The target was dual specificity protein phosphatase 23 from Scleractinia.

Target sequence: MPPTNFSWFITDRIAALGLPSSRADIEFLCSIGVKQLISLTESRPSLHGCQLTPVHIPIEDMTPPTIEQVNEFLSVTELAYLKEEAVAVHCMYGLGRVGTMLACYLVKTTHCSALEAISIVRRKRPGSIETQQQEKLVQEFSASLRSRPDQTI

Starting minibinder sequence: MSRSTRRRILRILEEIFEILEEFADTEEDYKQLPFRRRRLRRLQKYLNKNNDDEESNEDLQRILINMTPAIIEFIYRVIRRLFQ

Computed backbone of the complex, before any changes:
């Protein structure tokens, strides 16, 4: 039985879910090839007897991540992609905080607009990105990529 | 709609889920009902902490609309069981 609100956002690359609360939930993630579990909850979940590498990026419920936290999330996903390893990302319900990170992932990796990224995430995971502050963060992240100064000219 | 009315509606919904938990009888029910009740409780906290502004009300509306199908489906199941 999959964990609550589980789905692949990108098949065999990025899985999304609500809080994994049992050994069976963790064992399920291992069984489908997930190597890293990115936890966005304020407290770490317990990872008992499993092969998952924990990554903790704590975000207050109903609030957006910081841009720094988005970049941390993206760095983990980029490294995992290069290793051909799947990651899972979760919050309490797998909707607000998770959805915000996934939208930022799409903005970075596909160069779509913030609004298009939000729309795609909400279509794939209905109810994602729960607050307008979270939506505004995706827009802020998108804008920061377009206005990012050249480091050297 | 006033903030006090919205708060009352959220309390009523939470109480409905407290009652519905007494009728949980599947592994999915035991897993899902506490999740849904806690989600409603966090909306009460969100409403209590925020002014009655347009942005916060739109967030609340979106979240409640997203939860509505699950709430209705479960109420329907309980009602059917009352006649068995």
């Amino acid at each position: 039985m999959p964990p609550t609100n589980f789905s692949w956002f990108i098949t065999d690359r990025i899985a999304a879910l609500g809080l994994p609360s049992s050994r069976a939930d963790i064992e399920f993630l291992c069984s489908i090839g997930v190597k890293q579990l990115i936890s966005l909850t304020e407290s770490r979940p317990s990872l008992h007897g499993c092969q998952l590498t924990p990554v903790h990026i704590p975000i207050e419920d109903m609030t957006p991540p910081t841009i720094e936290q988005v970049n941390e999330f993206l760095s983990v996903t980029e490294l995992a992609y290069l290793k051909e390893e799947a990651v899972a990302v979760h919050c309490m319900y797998g909707l607000g905080r998770v959805g915000t990170m996934l939208a930022c992932y799409l903005v970075k990796t596909t160069h779509c607009s913030a609004l298009e990224a939000i729309s795609i995430v909400r279509r794939k995971r209905p109810g994602s990105i729960e607050t307008q502050q979270q939506e505004k963060l995706v827009q802020e992240f998108s804008a920061s990529l377009r206005s990012r100064p050249d480091q050297t000219i | 709609m006033s903030r006090s009315t919205r708060r009352r509606i959220l309390r009523i919904l939470e109480e409905i889920f407290e009652i519905l938990e007494e009728f949980a009888d599947t592994e999915e029910d035991y897993k899902q009902l506490p999740f849904r009740r806690r989600r409603l409780r966090r909306l009460q906290k969100y409403l209590n902490k925020n002014n009655d502004d347009e942005e916060s009300n739109e967030d609340l509306q979106r979240i409640l609309i997203n939860m509505t199908p699950a709430i209705i489906e479960f109420i329907y199941r309980v009602i059917r069981r009352l006649f068995q």

All structures and outcomes described here were computed by structure prediction, and none was measured in an assay.

Modelling suggested that K31->M + R39->L loosened binding relative to the template (the best design so far, here the starting sequence). Both positions lay in binder helix 2, where K31 had formed a salt bridge with target D25, and R39 had paired with target E130 while resting against Y93. The variant could not be placed reliably on the target. Neutral side chains cannot form these ion pairs, a plausible cause, although the two losses could not be separated.

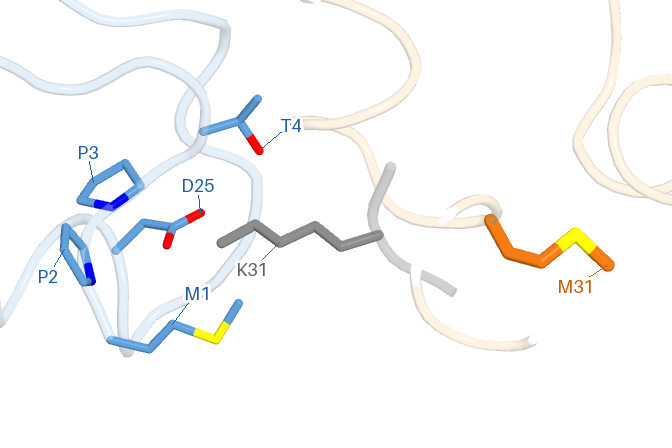
K31->M laid onto the earlier pose near target M1, T4 and D25, with the old side chain in gray, the new one in orange and target residues in blue. Only one of the repeated predictions is pictured each time, with dashes for its possible hydrogen bonds; the text goes by what most predictions agree on, which may be fewer bonds.

As a variant of the same template, K31->L + N66->K was predicted to be a weaker binder. The mutations removed the charge facing target D25 and put a long cation in helix 3, where the compact N66 had lain against target G127. No dependable pose emerged, and either substitution could have been responsible.

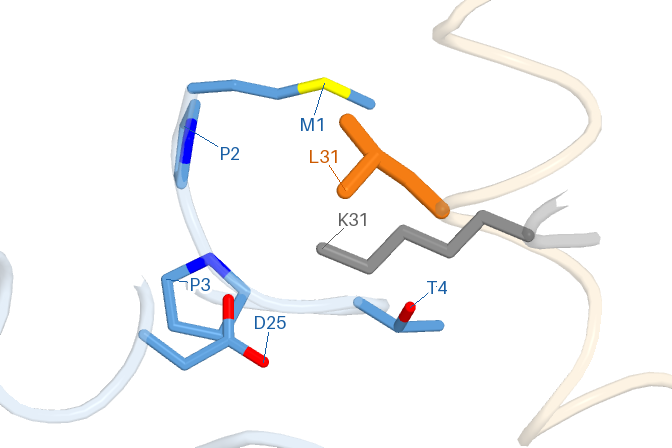
K31->L laid onto the earlier pose near target M1, T4 and D25.

If the binder took on R42->D + I63->V, its engagement with the target was expected to be impaired. R42, in helix 2, had bridged to target D61 and E130 and touched M62 and Y93, while I63, in helix 3, had leaned on target E130. The variant's position was uncertain. An aspartate facing acidic loops would probably be repelled, but the shortening to valine may also have contributed.

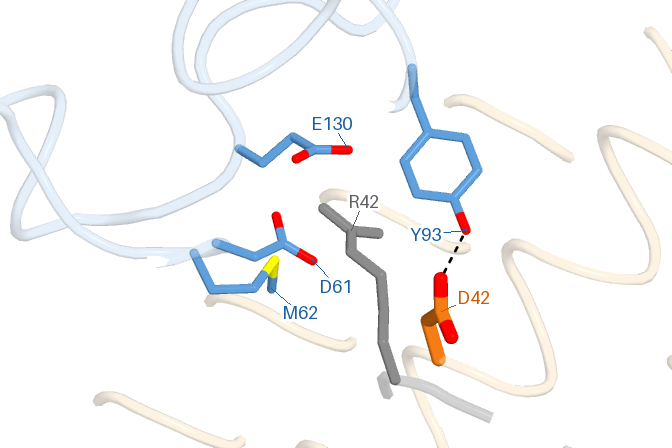
R42->D with target D61, M62, Y93 and E130.

The binder with R36->H + R38->K was predicted to bind more avidly than the template, which it replaced. Both arginines, in helix 2, had made little or no target contact. In a shifted pose, H36 hydrogen-bonded to target Y93 and packed against it, as suits a polar ring, and K38 formed a salt bridge with target E42. Binder Q32 and F35 reached target M92 and binder E28 reached S21, while the bridge from binder K31 to D25 was among the contacts lost. Neither mutation could be credited alone.

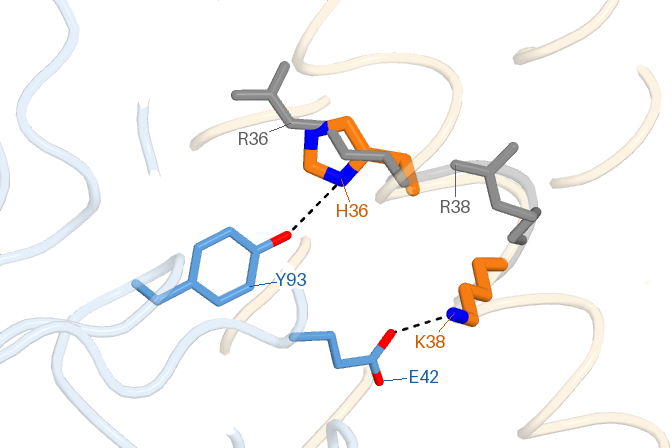
R36->H + R38->K with target E42 and Y93, the old binder laid onto the new pose.

When R62->I was introduced into this template, the predicted complex was much weaker. Binder R62, in helix 3, had lain against target E130 but also close to the like charge of target R122. Removing that apparent repulsion left the binder without a well-defined pose, suggesting that the arginine's reach or charge beside E130 mattered more.

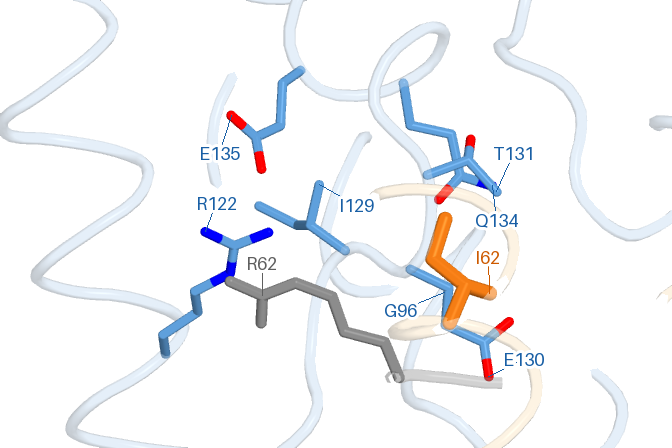
R62->I laid onto the earlier pose near target R122, E130 and T131.

Q32->M + R62->Y, when placed in the template, shifted predicted binding sharply for the worse. Q32, in helix 2, had touched target M92, and tyrosine offered position 62 bulk and a hydroxyl but no charge. Again the binder could not be positioned with confidence. The loss of R62, shared with the previous design, was a likely cause, though the effect of the methionine remained unknown.

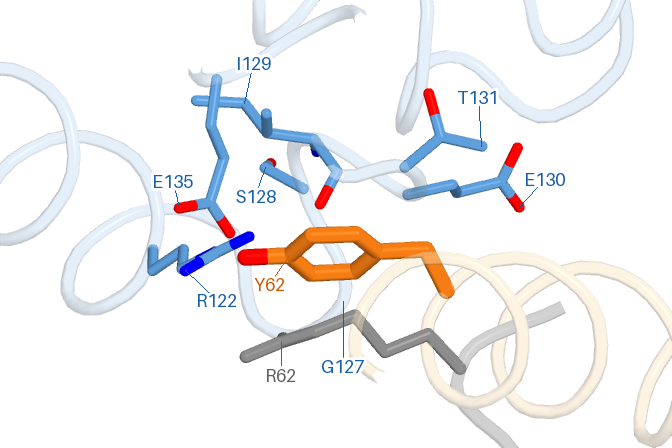
R62->Y laid onto the earlier pose near target R122, G127 and E130.

The model suggested that F35->K + R42->E greatly loosened binding. In the template, binder F35 packed against target D61, M92 and Y93, and binder R42 formed salt bridges with target E42 and E60. The variant had no trustworthy pose. It put a charge on a largely nonpolar patch and an acid among acids, and either could have been costly. Both designs with a reversed charge at binder position 42 had thus fared worse, each alongside another mutation.

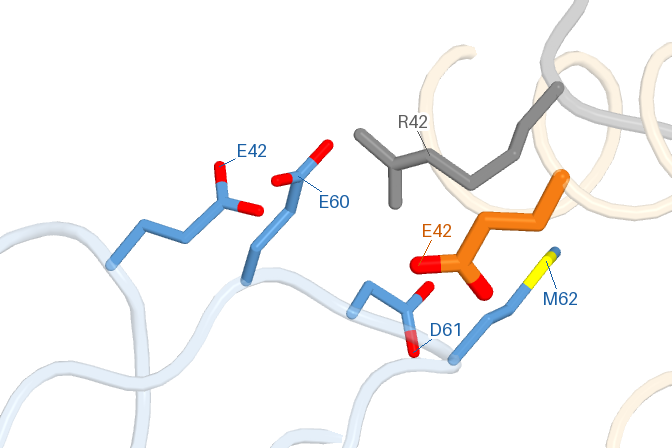
R42->E laid onto the earlier pose near target E42, E60, D61 and M62.

As a variant of the template, R39->Q was predicted to be a far weaker binder. R39 had bridged to target D61 and E130 and packed against M62 and Y93; of these, glutamine kept only the contact with Y93. The pose shifted and binder R42 took over the salt bridges, but binder H36 lost its hydrogen bond to Y93, and E28 and Q32 left their target partners. This single mutation implied that a long, positive side chain at position 39 helped hold helix 2 in place.

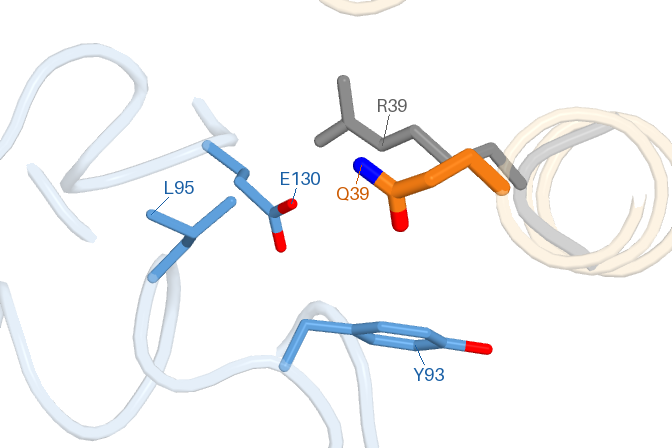
R39->Q with target Y93, L95 and E130, the old binder laid onto the new pose.

With E28->Y in the binder, engagement was expected to be essentially preserved, and the template stood. Glutamate and tyrosine both rested against target S21. That such different side chains served about equally suggested that this helix 2 contact made few chemical demands.

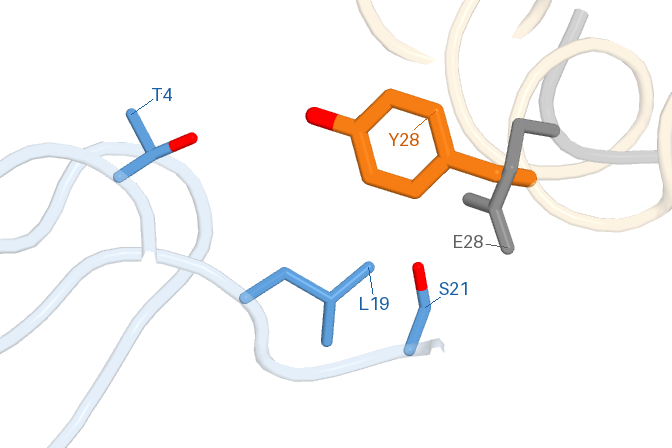
E28->Y with target T4, L19 and S21.

The binder with I63->R was expected to bind far less avidly than the template. I63 had packed against target M62 and E130. Although arginine might in principle have paired with the glutamate, no reliable pose was found. The site probably needed a well-fitting hydrophobic side chain more than another charge.

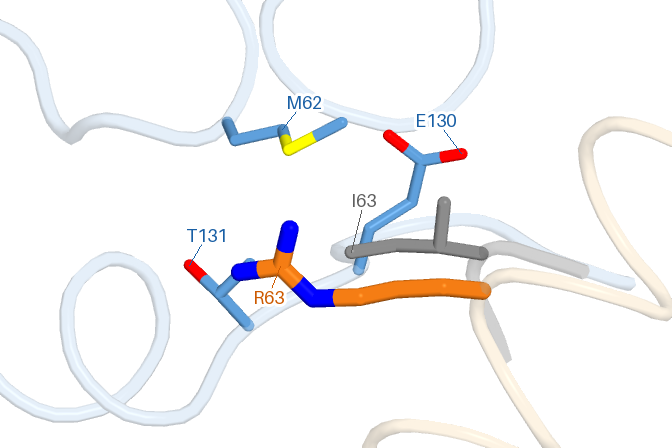
I63->R laid onto the earlier pose near target M62, E130 and T131.

When E58->D was introduced, the predicted complex was about as tight as before, and the mutation was not kept. E58, in helix 3, had hydrogen-bonded to target Q132, which the shorter aspartate only grazed. That bond apparently contributed little.

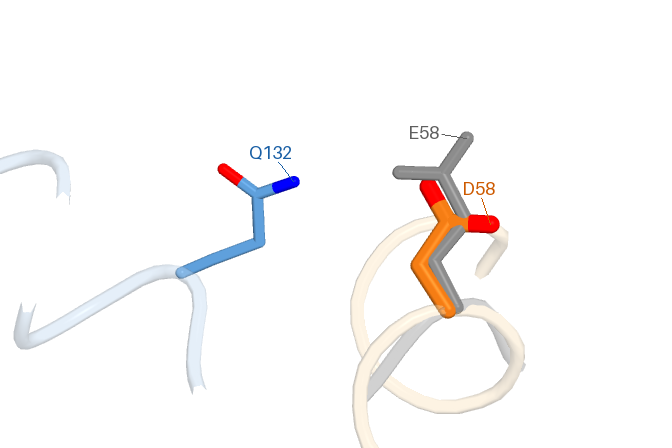
E58->D with target Q132.

Placed in the template, A70->F shifted predicted binding favorably and was carried forward. The small alanine in helix 3 had made no lasting target contact, whereas phenylalanine reached target T4 and Y93. The ring presumably covered previously unused surface, outweighing the loss of packing between binder N66 and target E130.

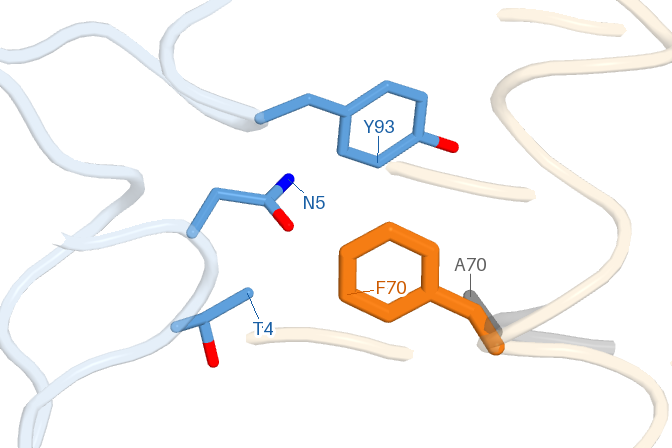
A70->F with target T4, N5 and Y93.

The modelled complex suggested that F35->L tightened binding further, and this design became the template. Leucine preserved the contact that phenylalanine had made with target M92. Elsewhere, binder R39 gained packing against target D61, and binder Y46 against target M62 and T131, while binder E28, Q32 and K38 lost their contacts with S21, M92 and E42. The smaller hydrophobic residue may have let helix 2 settle more closely around target M62.

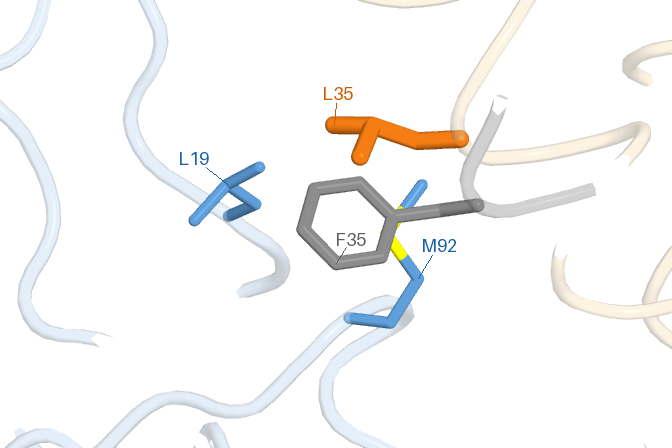
F35->L with target L19 and M92.

As a variant of this template, E55->G + M67->N was predicted to be a much weaker binder. In helix 3, E55 had formed a salt bridge with target K136 and packed against Q132; glycine, which also favors helices poorly, lost the bridge and scarcely reached Q132. N67 still touched target Y93, as methionine had, and added a hydrogen bond to it, while binder N50 gained one to target Q133. These bonds evidently did not compensate, but this design could not show which mutation was costly.

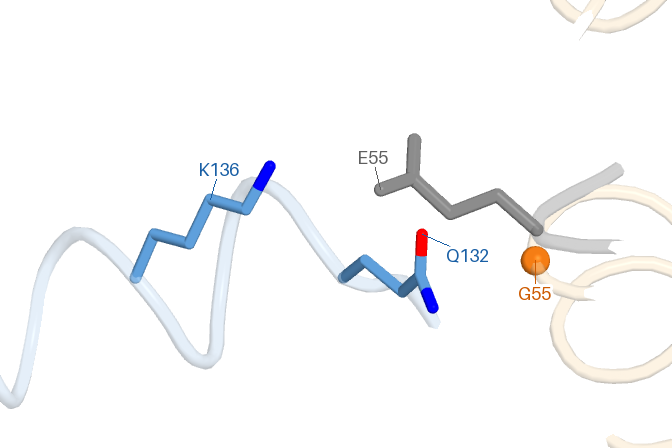
E55->G with target Q132 and K136.

If the binder took on M67->N alone, its engagement was likewise expected to be severely impaired. Asparagine again touched and hydrogen-bonded to target Y93, so the contacts did not explain the decline. Methionine may have covered the ring better or supported the helix more effectively. Since this mutation sufficed for a large loss, the importance of binder E55 remained unresolved.

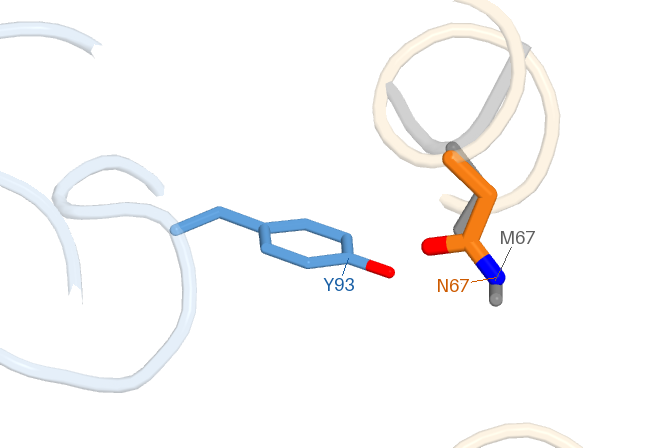
M67->N with target Y93.

The binder with L43->W was predicted to bind much less avidly than the template. L43, in helix 2, had packed against target M62, and tryptophan extended to E130 and T131 as well. However, the pose moved: binder L35 left target M92 for T4 and Y93, and binder R39 lost its salt bridge and packing with target D61, which binder R42 now touched. The indole was probably too large to fit without displacing useful interactions.

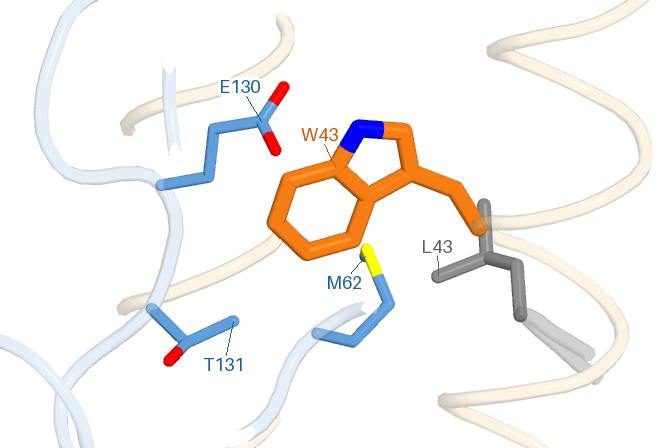
L43->W with target M62, E130 and T131.

When S56->A was introduced, the predicted complex was essentially no different, and the template was retained. Neither side chain at this helix 3 position made persistent contact with the target. Binder R42 lost its packing against target M62, with little apparent cost.

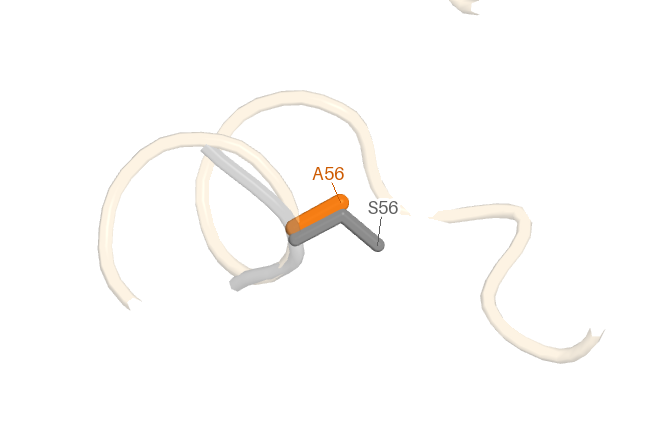
S56->A, with no target residue close enough to be drawn.

The best design overall carried F35->L + R36->H + R38->K + A70->F. It had a confidently modelled interface and was predicted to bind far better than the starting design.

Final sequence: MSRSTRRRILRILEEIFEILEEFADTEEDYKQLPLHRKRLRRLQKYLNKNNDDEESNEDLQRILINMTPFIIEFIYRVIRRLFQ

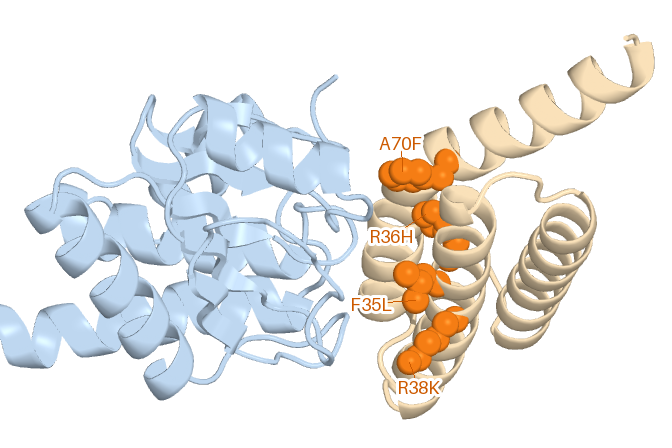
The whole final complex, with the target in pale blue, the binder in pale orange and the side chains that differ from the start as orange spheres.

Taken together, the predictions favored long, positive side chains facing the target's acidic loops: binder R39 against D61 and E130, binder R62 beside E130 despite the nearby R122, and, on less direct evidence, binder R42 against E42 and E60. They also favored hydrophobic residues of suitable size, with binder L35 on target M92, L43 and I63 on target M62, and M67 and F70 on target Y93. Binder H36 added a hydrogen bond to Y93, although it was only introduced together with K38, which ended without a steady contact. Binder Y46, E55, D59 and N66 lined the target's stretch from G127 to K136, but none was tested alone. Positions 28, 56 and 58 tolerated the substitutions tried.

The predictions argued against removing the charge at binder positions 39 or 62, and against arginine at 63, asparagine at 67, tryptophan at 43 and probably an acid at 42. They favored extra bulk where it reached unused surface, as at position 70, but not where it displaced the binder from its salt bridges.